# An antibody Fv against a cellobiose-specific PTS IIB component

The binder covers a largely helical surface, with adjoining strand and loop residues, on the cellobiose-specific IIB component of a Clostridiaceae phosphotransferase system (PTS). Charged and nonpolar side chains lie close together there. All structures and binding effects described here are computed, and none has been measured.

Target sequence: MVNILLVCNAGMSTSILVEKMKKAAAEKGIEAKIWALSSVEAKKTKEEVDVVLVAPQLKFAAKDIQNSFKDKPLGVIDMRIYGTIDGVGALEQAVNLIK

Starting Fv: VH: EVQLVESGGGLVQPGGSLRLSCAASGFTLSNYYMNWVRQAPGKGLEWVGEIQYKDLNSTTHYAESVKGRFTISRDDSKNSLYLQMNSLKTEDTAVYYCARLDEYYAERDFEYDTDAPWGQGTTVTVSS VL: DIVMTQTPLSLSVTPGQPASISCKSSQSLSGGAGNLLLNWVLQKPGQSPQRLIYEASNRDSGVPDRFSGSGSGTDFTLKISRVEAEDVGVYYCMQFLKTTTFGQGTKLEIK

Computed backbone of the complex, before any changes:
């Protein structure tokens, strides 16, 4: 089970990306929990997190968000992946950050 | 200071091979998309190919005009990018630039960086 | 492939006058998430290209505020409010949503 948190401002595109990532995980046989929180919610969460993906709109806050997830892999979602709502690419980015 | 320096250009006959190098300093090359762009004499800029950053599995893509003949690689230990050019044609004659074309990606330590450096270029001439 | 079409291909401007360059893409560059994957690049005579504008409207460091980018979807514009002699060169738009492609370039000259 891989716990993948997306940190983003809420919106339709973010919800679609999460759903596409879940589909990609199922197709690849990867057991994953994938969800999204705002930066404020992410800093308060008690959920277990294995990797954090930050939406490009929050790239300036990524270092601050990292402080709330010390010792966890964290990356900013690639602008091309985010811009095309590429669930496969986003999942691959998350898995590669863990490695 | 962020810098890219190309080398390895020269004169080569059609059908020949040449390897270009691009040395990066001031940033970790494997954290970014890296590109080769060329410019034929008197012509505009033409994208040649890319290598994606390490967290995207260093995937490469190529312009159709060079696919199958050119190979982009990266040596992380030398912080260097390469372009292997095989089966060269006269229409491959150009100045070749290595470049960061977009504003980035950051990886694990999050040093956000909006620089988009280009090298000075290296000239490849394919002529019989 | 996404085709980038610039107009005009050549522009001759009296110093102090405005200039405007149009760039059209064959597909929307606004990505599903709203980010704009379009940059403007300038190549001055005898120099390597340099980026001027990223994400359609953001000036790179050191770029004068007389340069402005705008647009969305398939239609993008670079404007120079008052052209100066140092602005001479070839201006390219480029997209990076699907691989990378450049426009043909617009050569700016001083009258």
């Amino acid at each position: 089970m891989v716990n993948i948190l997306l940190v983003c401002n809420a919106g339709m595109s973010t919800s679609i990306l999460v759903e596409k990532m879940k589909k990609a995980a199922a197709e690849k046989g990867i057991e994953a929990k994938i969800w999204a929180l705002s930066s404020v919610e992410a800093k308060k969460t008690k959920e277990e997190v294995d990797v954090v993906l930050v939406a490009p709109q929050l790239k300036f806050a990524a270092k601050d968000i990292q402080n709330s997830f010390k010792d966890k892999p964290l990356g900013v979602i690639d602008m091309r992946i985010y811009g095309t709502i590429d669930g496969v690419g986003a999942l691959e980015q998350a898995v590669n950050l863990i490695k | 200071e962020v810098q890219l320096v190309e080398s390895g250009g020269g004169l080569v006959q059609p059908g020949g091979s040449l390897r270009l190098s691009c040395a990066a300093s001031g940033f970790t090359l494997s954290n970014y998309y890296m590109n080769w762009v060329r410019q034929a004499p008197g012509k505009g800029l033409e994208w040649v190919g890319e290598i994606q950053y390490k967290d995207l599995n260093s995937t490469t893509h190529y312009a159709e005009s060079v696919k199958g003949r050119f190979t982009i690689s990266r040596d992380d230990s030398k912080n260097s990018l390469y372009l292997q050019m095989n089966s060269l044609k006269t229409e491959d004659t150009a100045v070749y630039y290595c470049a960061r074309l977009d504003e980035y990606y950051a990886e694990r330590d999050f040093e956000y960086d909006t620089d988009a450096p280009w090298g000075q270029g290296t000239t490849v001439t394919v002529s019989s | 492939d996404i085709v980038m079409t610039q107009t005009p291909l050549s522009l001759s401007v009296t110093p102090g006058q405005p200039a405007s360059i149009s760039c059209k893409s064959s597909q929307s560059l606004s990505g599903g998430a709203g980010n704009l994957l379009l940059n403007w690049v300038l190549q001055k005579p005898g120099q390597s290209p340099q980026r001027l504008i990223y994400e359609a409207s953001n000036r790179d460091s050191g770029v004068p505020d007389r340069f402005s980018g705008s647009g969305s979807g398939t239609d993008f514009t670079l404007k120079i409010s008052r052209v100066e002699a140092e602005d001479v060169g070839v201006y390219y738009c480029m997209q990076f949503l699907k691989t990378t492609t450049f426009g043909q370039g617009t050569k700016l000259e001083i009258k």

Binder residues carry H: for the heavy chain or L: for the light chain, and target residues have no prefix. Numbering is sequential along each chain and follows no antibody scheme. Each mutant is made from, and compared with, the baseline, meaning the best design up to that point.

## The loops around G83 and N96

L:G34L puts a leucine in CDR-L1, where the glycine has no steady contact with the target. Binding holds steady, per model. The leucine rests against G83, but this extra contact appears to be worth little, and the baseline stays as it is.

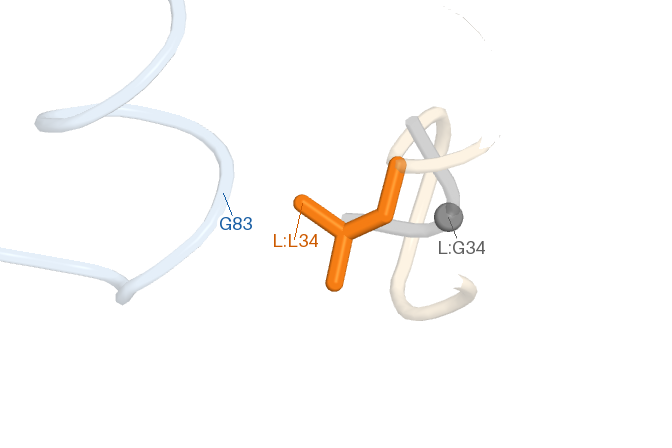
L:G34L beside target G83, with the old side chain in gray, the new one in orange and target residues in blue. Only one of the repeated predictions is pictured each time, with dashes for its possible hydrogen bonds; the text counts only contacts that most of the models share.

H:D55Q/L:F96W changes a CDR-H2 aspartate and a CDR-L3 phenylalanine, whose backbones hydrogen-bond to N96 and R80 respectively. This mutant is predicted to bind better and becomes the baseline. Both backbone bonds survive. H:Q55 adds a hydrogen bond to the backbone of N96, L:W96 lies against M79, and H:Y105 now meets K59. The longer amide and the broader ring may each reach more of the target, but their contributions cannot be separated.

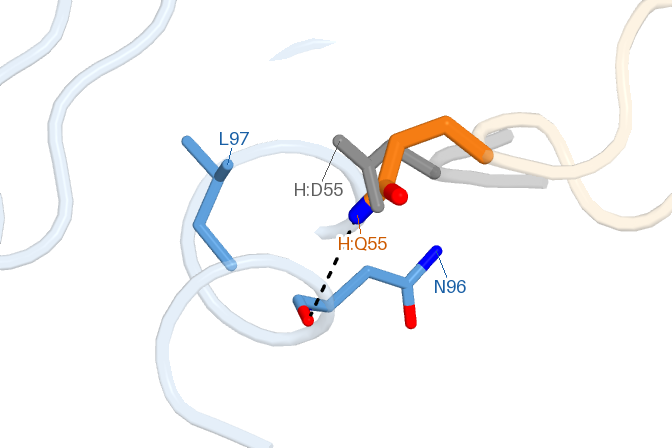
H:D55Q with target N96 and L97.

L:A33G/L:L97F alters an alanine that touches Y82 from CDR-L1 and a leucine that covers G83 and T84 from CDR-L3. The pair likely leaves complex formation unaffected and is not kept. L:G33 only grazes Y82 and its surroundings, L:F97 retains just T84, and H:Y105 leaves K59. The lost contacts may be minor, or the two replacements may offset each other.

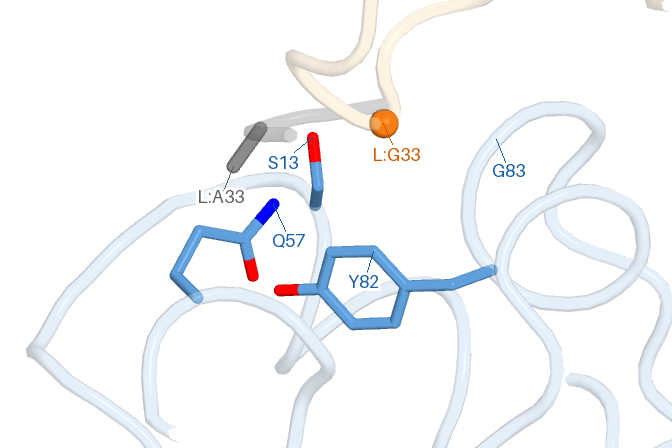
L:A33G with target S13, Q57, Y82 and G83.

## The heavy chain at R80 and D78

H:E50F replaces the CDR-H2 glutamate that forms a salt bridge with R80. The replacement is expected to make binding weaker, so the glutamate stays. The ring sits against R80 and H:L56 gains contact with I81, but nonpolar contact apparently cannot make up for the lost charge pairing.

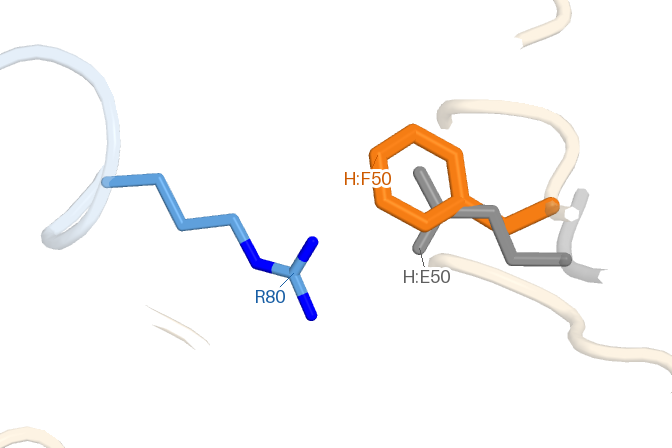
H:E50F with target R80.

H:L56D/H:F110P changes a CDR-H2 leucine lying against D78 and a CDR-H3 phenylalanine resting on A62 and L74. Modelled binding drops sharply, and the pair is discarded. The mutant cannot be placed reliably on the target, so its contacts are unknown. A carboxylate next to D78 could be repelled, while proline removes an aromatic contact and could distort the loop. Either or both may be responsible.

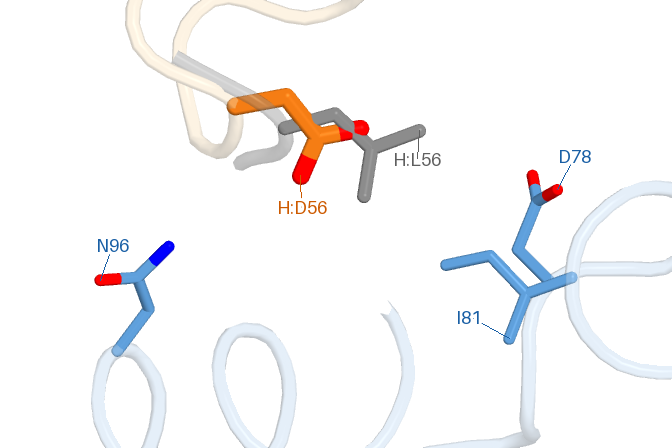
H:L56D, laid onto the earlier design's pose, with target D78, I81 and N96.

H:Y53S shortens a CDR-H2 tyrosine that hydrogen-bonds to D78. The mutant is computed to bind no differently, and the baseline keeps its tyrosine. Serine makes no lasting contact, while H:Q55 settles against Q93. The tyrosine's bond seems dispensable, perhaps because H:Y33 also offers D78 a hydrogen bond.

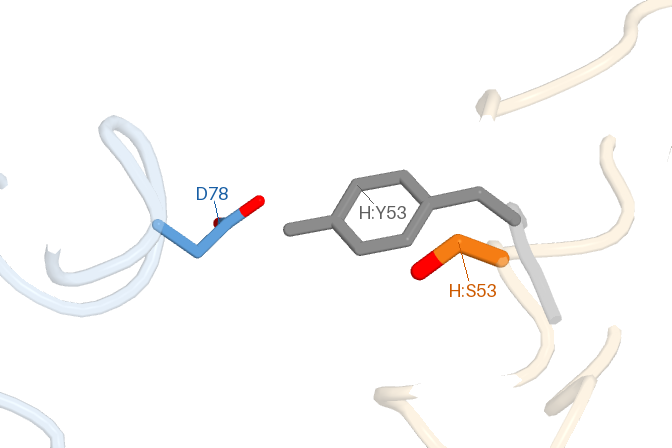
H:Y53S with target D78.

## The light chain along M79 to I85

L:K98L replaces a CDR-L3 lysine that has no consistent partner on the target. It likely disfavors complex formation strongly and is not carried forward. No dependable bound arrangement emerges, and the lysine's contacts do not explain the loss. An effect on the shape or charge of the loop is possible.

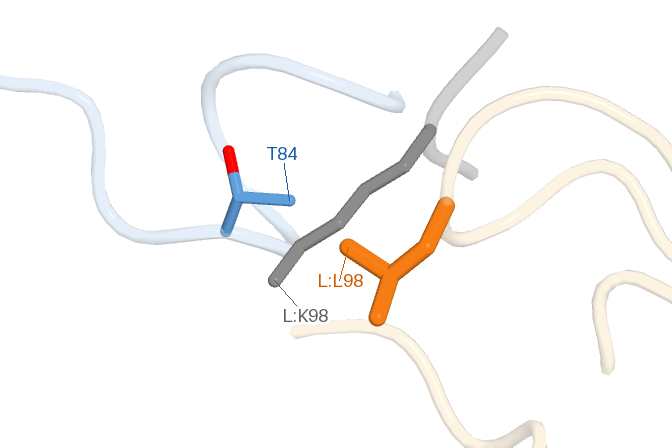
L:K98L with target T84.

L:G31Y adds a ring at a CDR-L1 glycine that only brushes G83 and I85. Binding is expected to be no different, and the glycine is retained. The tyrosine lies over G83 and T84, but H:Y105 loses K59 and V76. A gain on one side of the interface may be cancelled on the other.

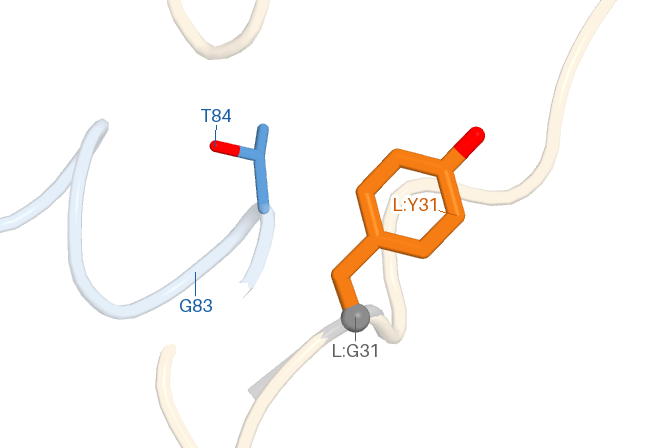
L:G31Y with target G83 and T84.

L:L37F enlarges a CDR-L1 leucine seated against M79 and R80. Binding rises, per model, and this mutant is the new baseline. Phenylalanine keeps both partners and extends to G83, which L:L97 gives up. In the heavy chain, H:Q55 now touches and hydrogen-bonds to Q93. A flat ring plausibly covers the methionine and the nonpolar stem of the arginine more fully than leucine does.

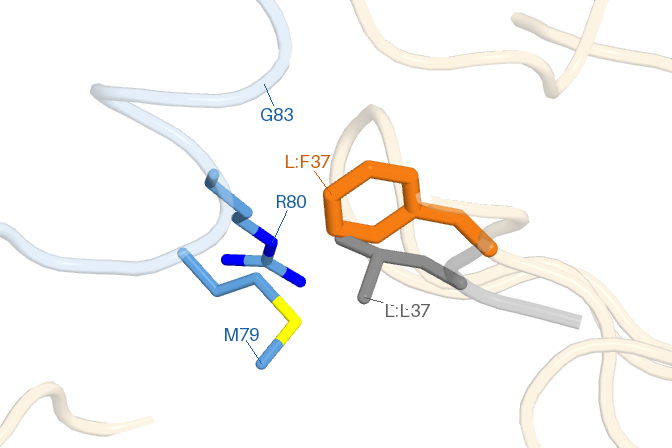
L:L37F with target M79, R80 and G83.

L:G32A adds a methyl group to a CDR-L1 glycine whose backbone hydrogen-bonds to S13 and to the backbone of G83. The mutant is predicted to bind better and takes over as the baseline. Alanine keeps the G83 bond and nestles against G83 and I85, although the S13 bond is absent from this model. The methyl probably fills a small gap, and it may also make the loop less flexible.

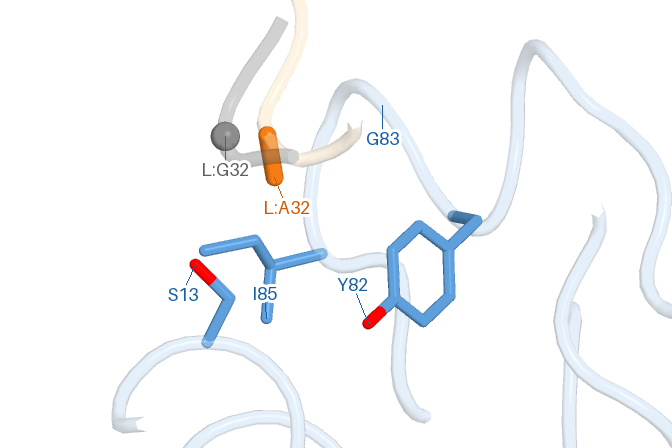
L:G32A with target S13, Y82, G83 and I85.

## The surface from L74 to R80 and the Q93 helix

H:L56N/L:T100Y replaces the CDR-H2 leucine, now in contact with D78 and Q93, and a CDR-L3 threonine that scarcely reaches R80. Adding the pair is expected to make binding much weaker, and neither is kept. H:N56 hydrogen-bonds to D78, both L:Y100 and the L:L97 backbone bond to R80, and L:A32 meets Y82. However, H:Y33 and H:Y53 no longer press against D78, and H:Q55 loses its bond to Q93. The new polar contacts seem a poor exchange for that packing, though this mutant alone cannot show which replacement is responsible.

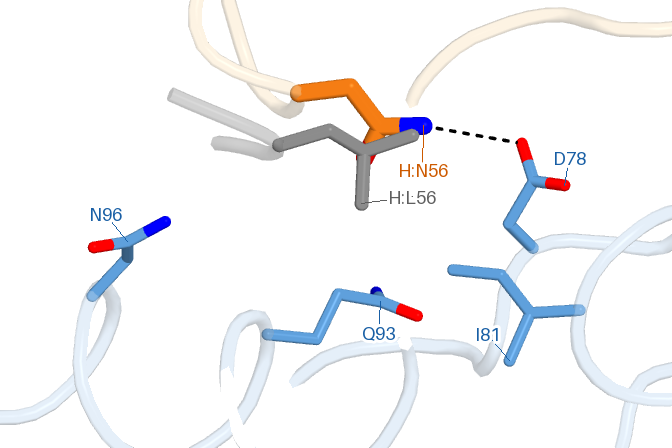
H:L56N in the double mutant, with target D78, I81, Q93 and N96.

H:E107N removes the charge from a CDR-H3 position with no stable target contact. Predicted binding holds steady, and the baseline is unchanged. Asparagine skims L74 and G75, and H:Y112 gains a hydrogen bond to the K59 backbone. The charge at this position appears to matter little in this baseline.

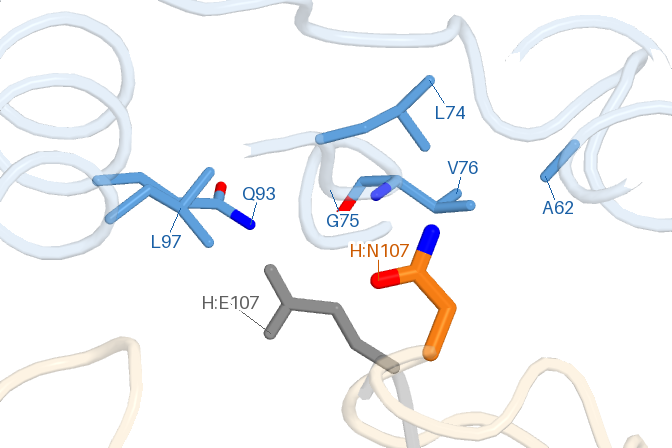
H:E107N with target A62, L74, G75, V76, Q93 and L97.

H:E50A cuts the CDR-H2 glutamate that pairs with R80 down to a methyl group. The mutant is modelled to bind worse and is set aside. Alanine has no steady hold on the target. H:D102 forms its own salt bridge with R80, but H:Y33 loses its bond and packing with D78, and the L:T99 backbone lets go of R80. Since a large and a small uncharged residue both fare worse, the glutamate's carboxylate probably matters, perhaps by holding R80 where other partners can reach it.

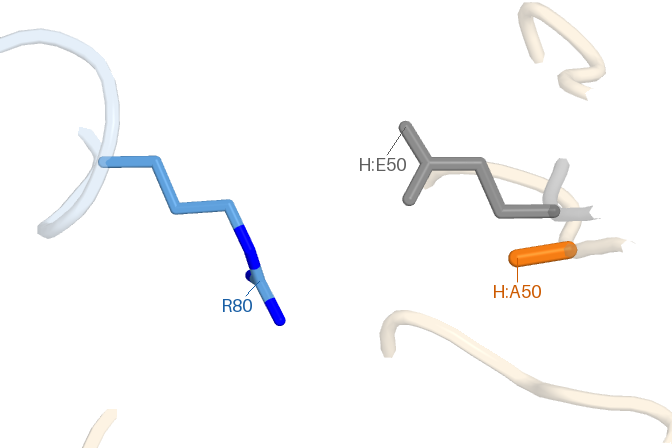
H:E50A with target R80.

H:L56N on its own swaps the leucine against D78 and Q93 for a polar residue of similar size. It likely disfavors complex formation by a wide margin, so leucine stays. Asparagine makes only glancing contact with D78, I81, Q93 and N96, and H:Q55 comes away from Q93. A new salt bridge between H:E103 and K59 does not make up the difference. This replacement is therefore enough for a large predicted loss without L:T100Y. Together with the aspartate-containing mutant, it suggests that the site needs nonpolar bulk despite its polar neighbors.

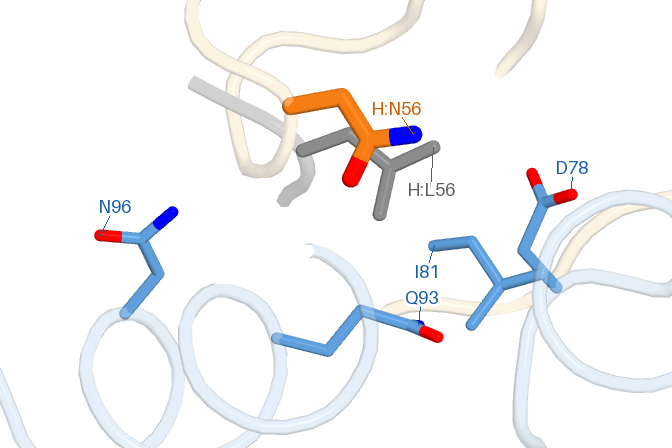
H:L56N alone, with target D78, I81, Q93 and N96.

H:Y104G removes a CDR-H3 ring that is only in faint contact with R80. The replacement is expected to make binding tighter and joins the baseline. Glycine just grazes D78, while H:E107 comes to rest on V76. The direct contacts explain little, but losing a bulky, little-used side chain may let the loop settle more comfortably.

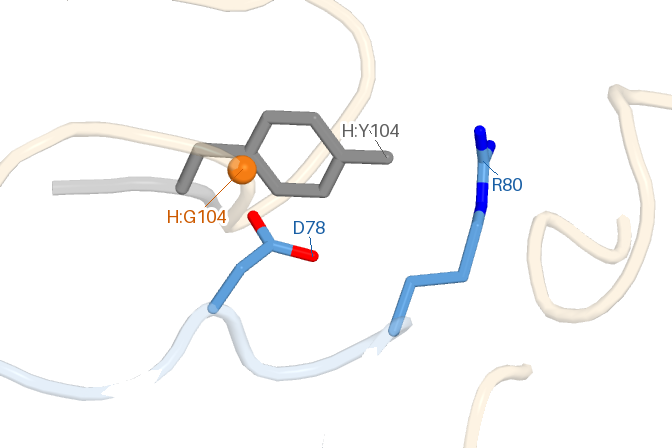
H:Y104G with target D78 and R80.

## The whole interface

The best design overall is H:D55Q/H:Y104G/L:G32A/L:L37F/L:F96W. It is predicted to bind far better than the starting Fv, and its interface is modelled with confidence.

Final Fv: VH: EVQLVESGGGLVQPGGSLRLSCAASGFTLSNYYMNWVRQAPGKGLEWVGEIQYKQLNSTTHYAESVKGRFTISRDDSKNSLYLQMNSLKTEDTAVYYCARLDEGYAERDFEYDTDAPWGQGTTVTVSS VL: DIVMTQTPLSLSVTPGQPASISCKSSQSLSGAAGNLFLNWVLQKPGQSPQRLIYEASNRDSGVPDRFSGSGSGTDFTLKISRVEAEDVGVYYCMQWLKTTTFGQGTKLEIK

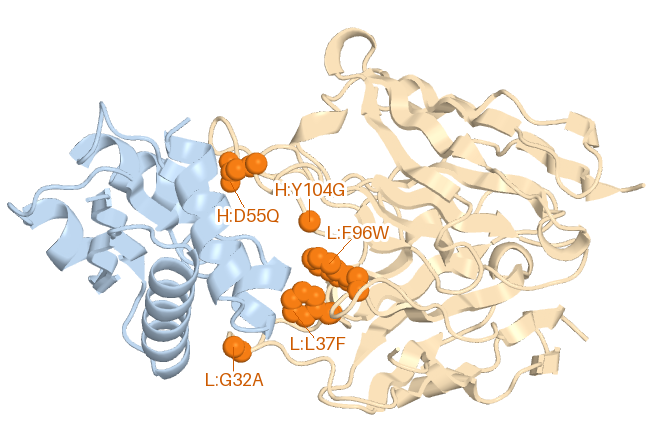
The final complex, with the target in pale blue, the binder in pale orange and side chains that differ from the start as orange spheres.

The predictions favor a binder built around D78, M79 and R80. R80 is best served by the glutamate at H:E50, with backbone hydrogen bonds from L:W96, L:L97 and L:T99. The patch formed by D78, I81 and Q93 favors a nonpolar side chain such as H:L56. Both H:Y33 and H:Y53 bond to D78, although H:Y53 can become serine at no apparent cost.

Over M79 and R80, the predictions favor an aromatic ring at L:F37. The tryptophan at L:W96 and the glutamine at H:Q55, which reaches the Q93 helix, are supported only as a pair. Small residues suit two loop positions, alanine at L:A32 against G83 and I85, and glycine at H:G104. H:F110 covers A62, K63 and L74, but its individual importance is untested.

The predictions argue against removing the charge of H:E50, making H:L56 polar, or putting leucine in place of L:K98, even though that lysine has no steady target contact. Extra bulk at L:G31 or L:G34 brings no predicted gain, and new hydrogen bonds or salt bridges appear to be poor compensation when the packing around D78 or the pairing with R80 is disturbed.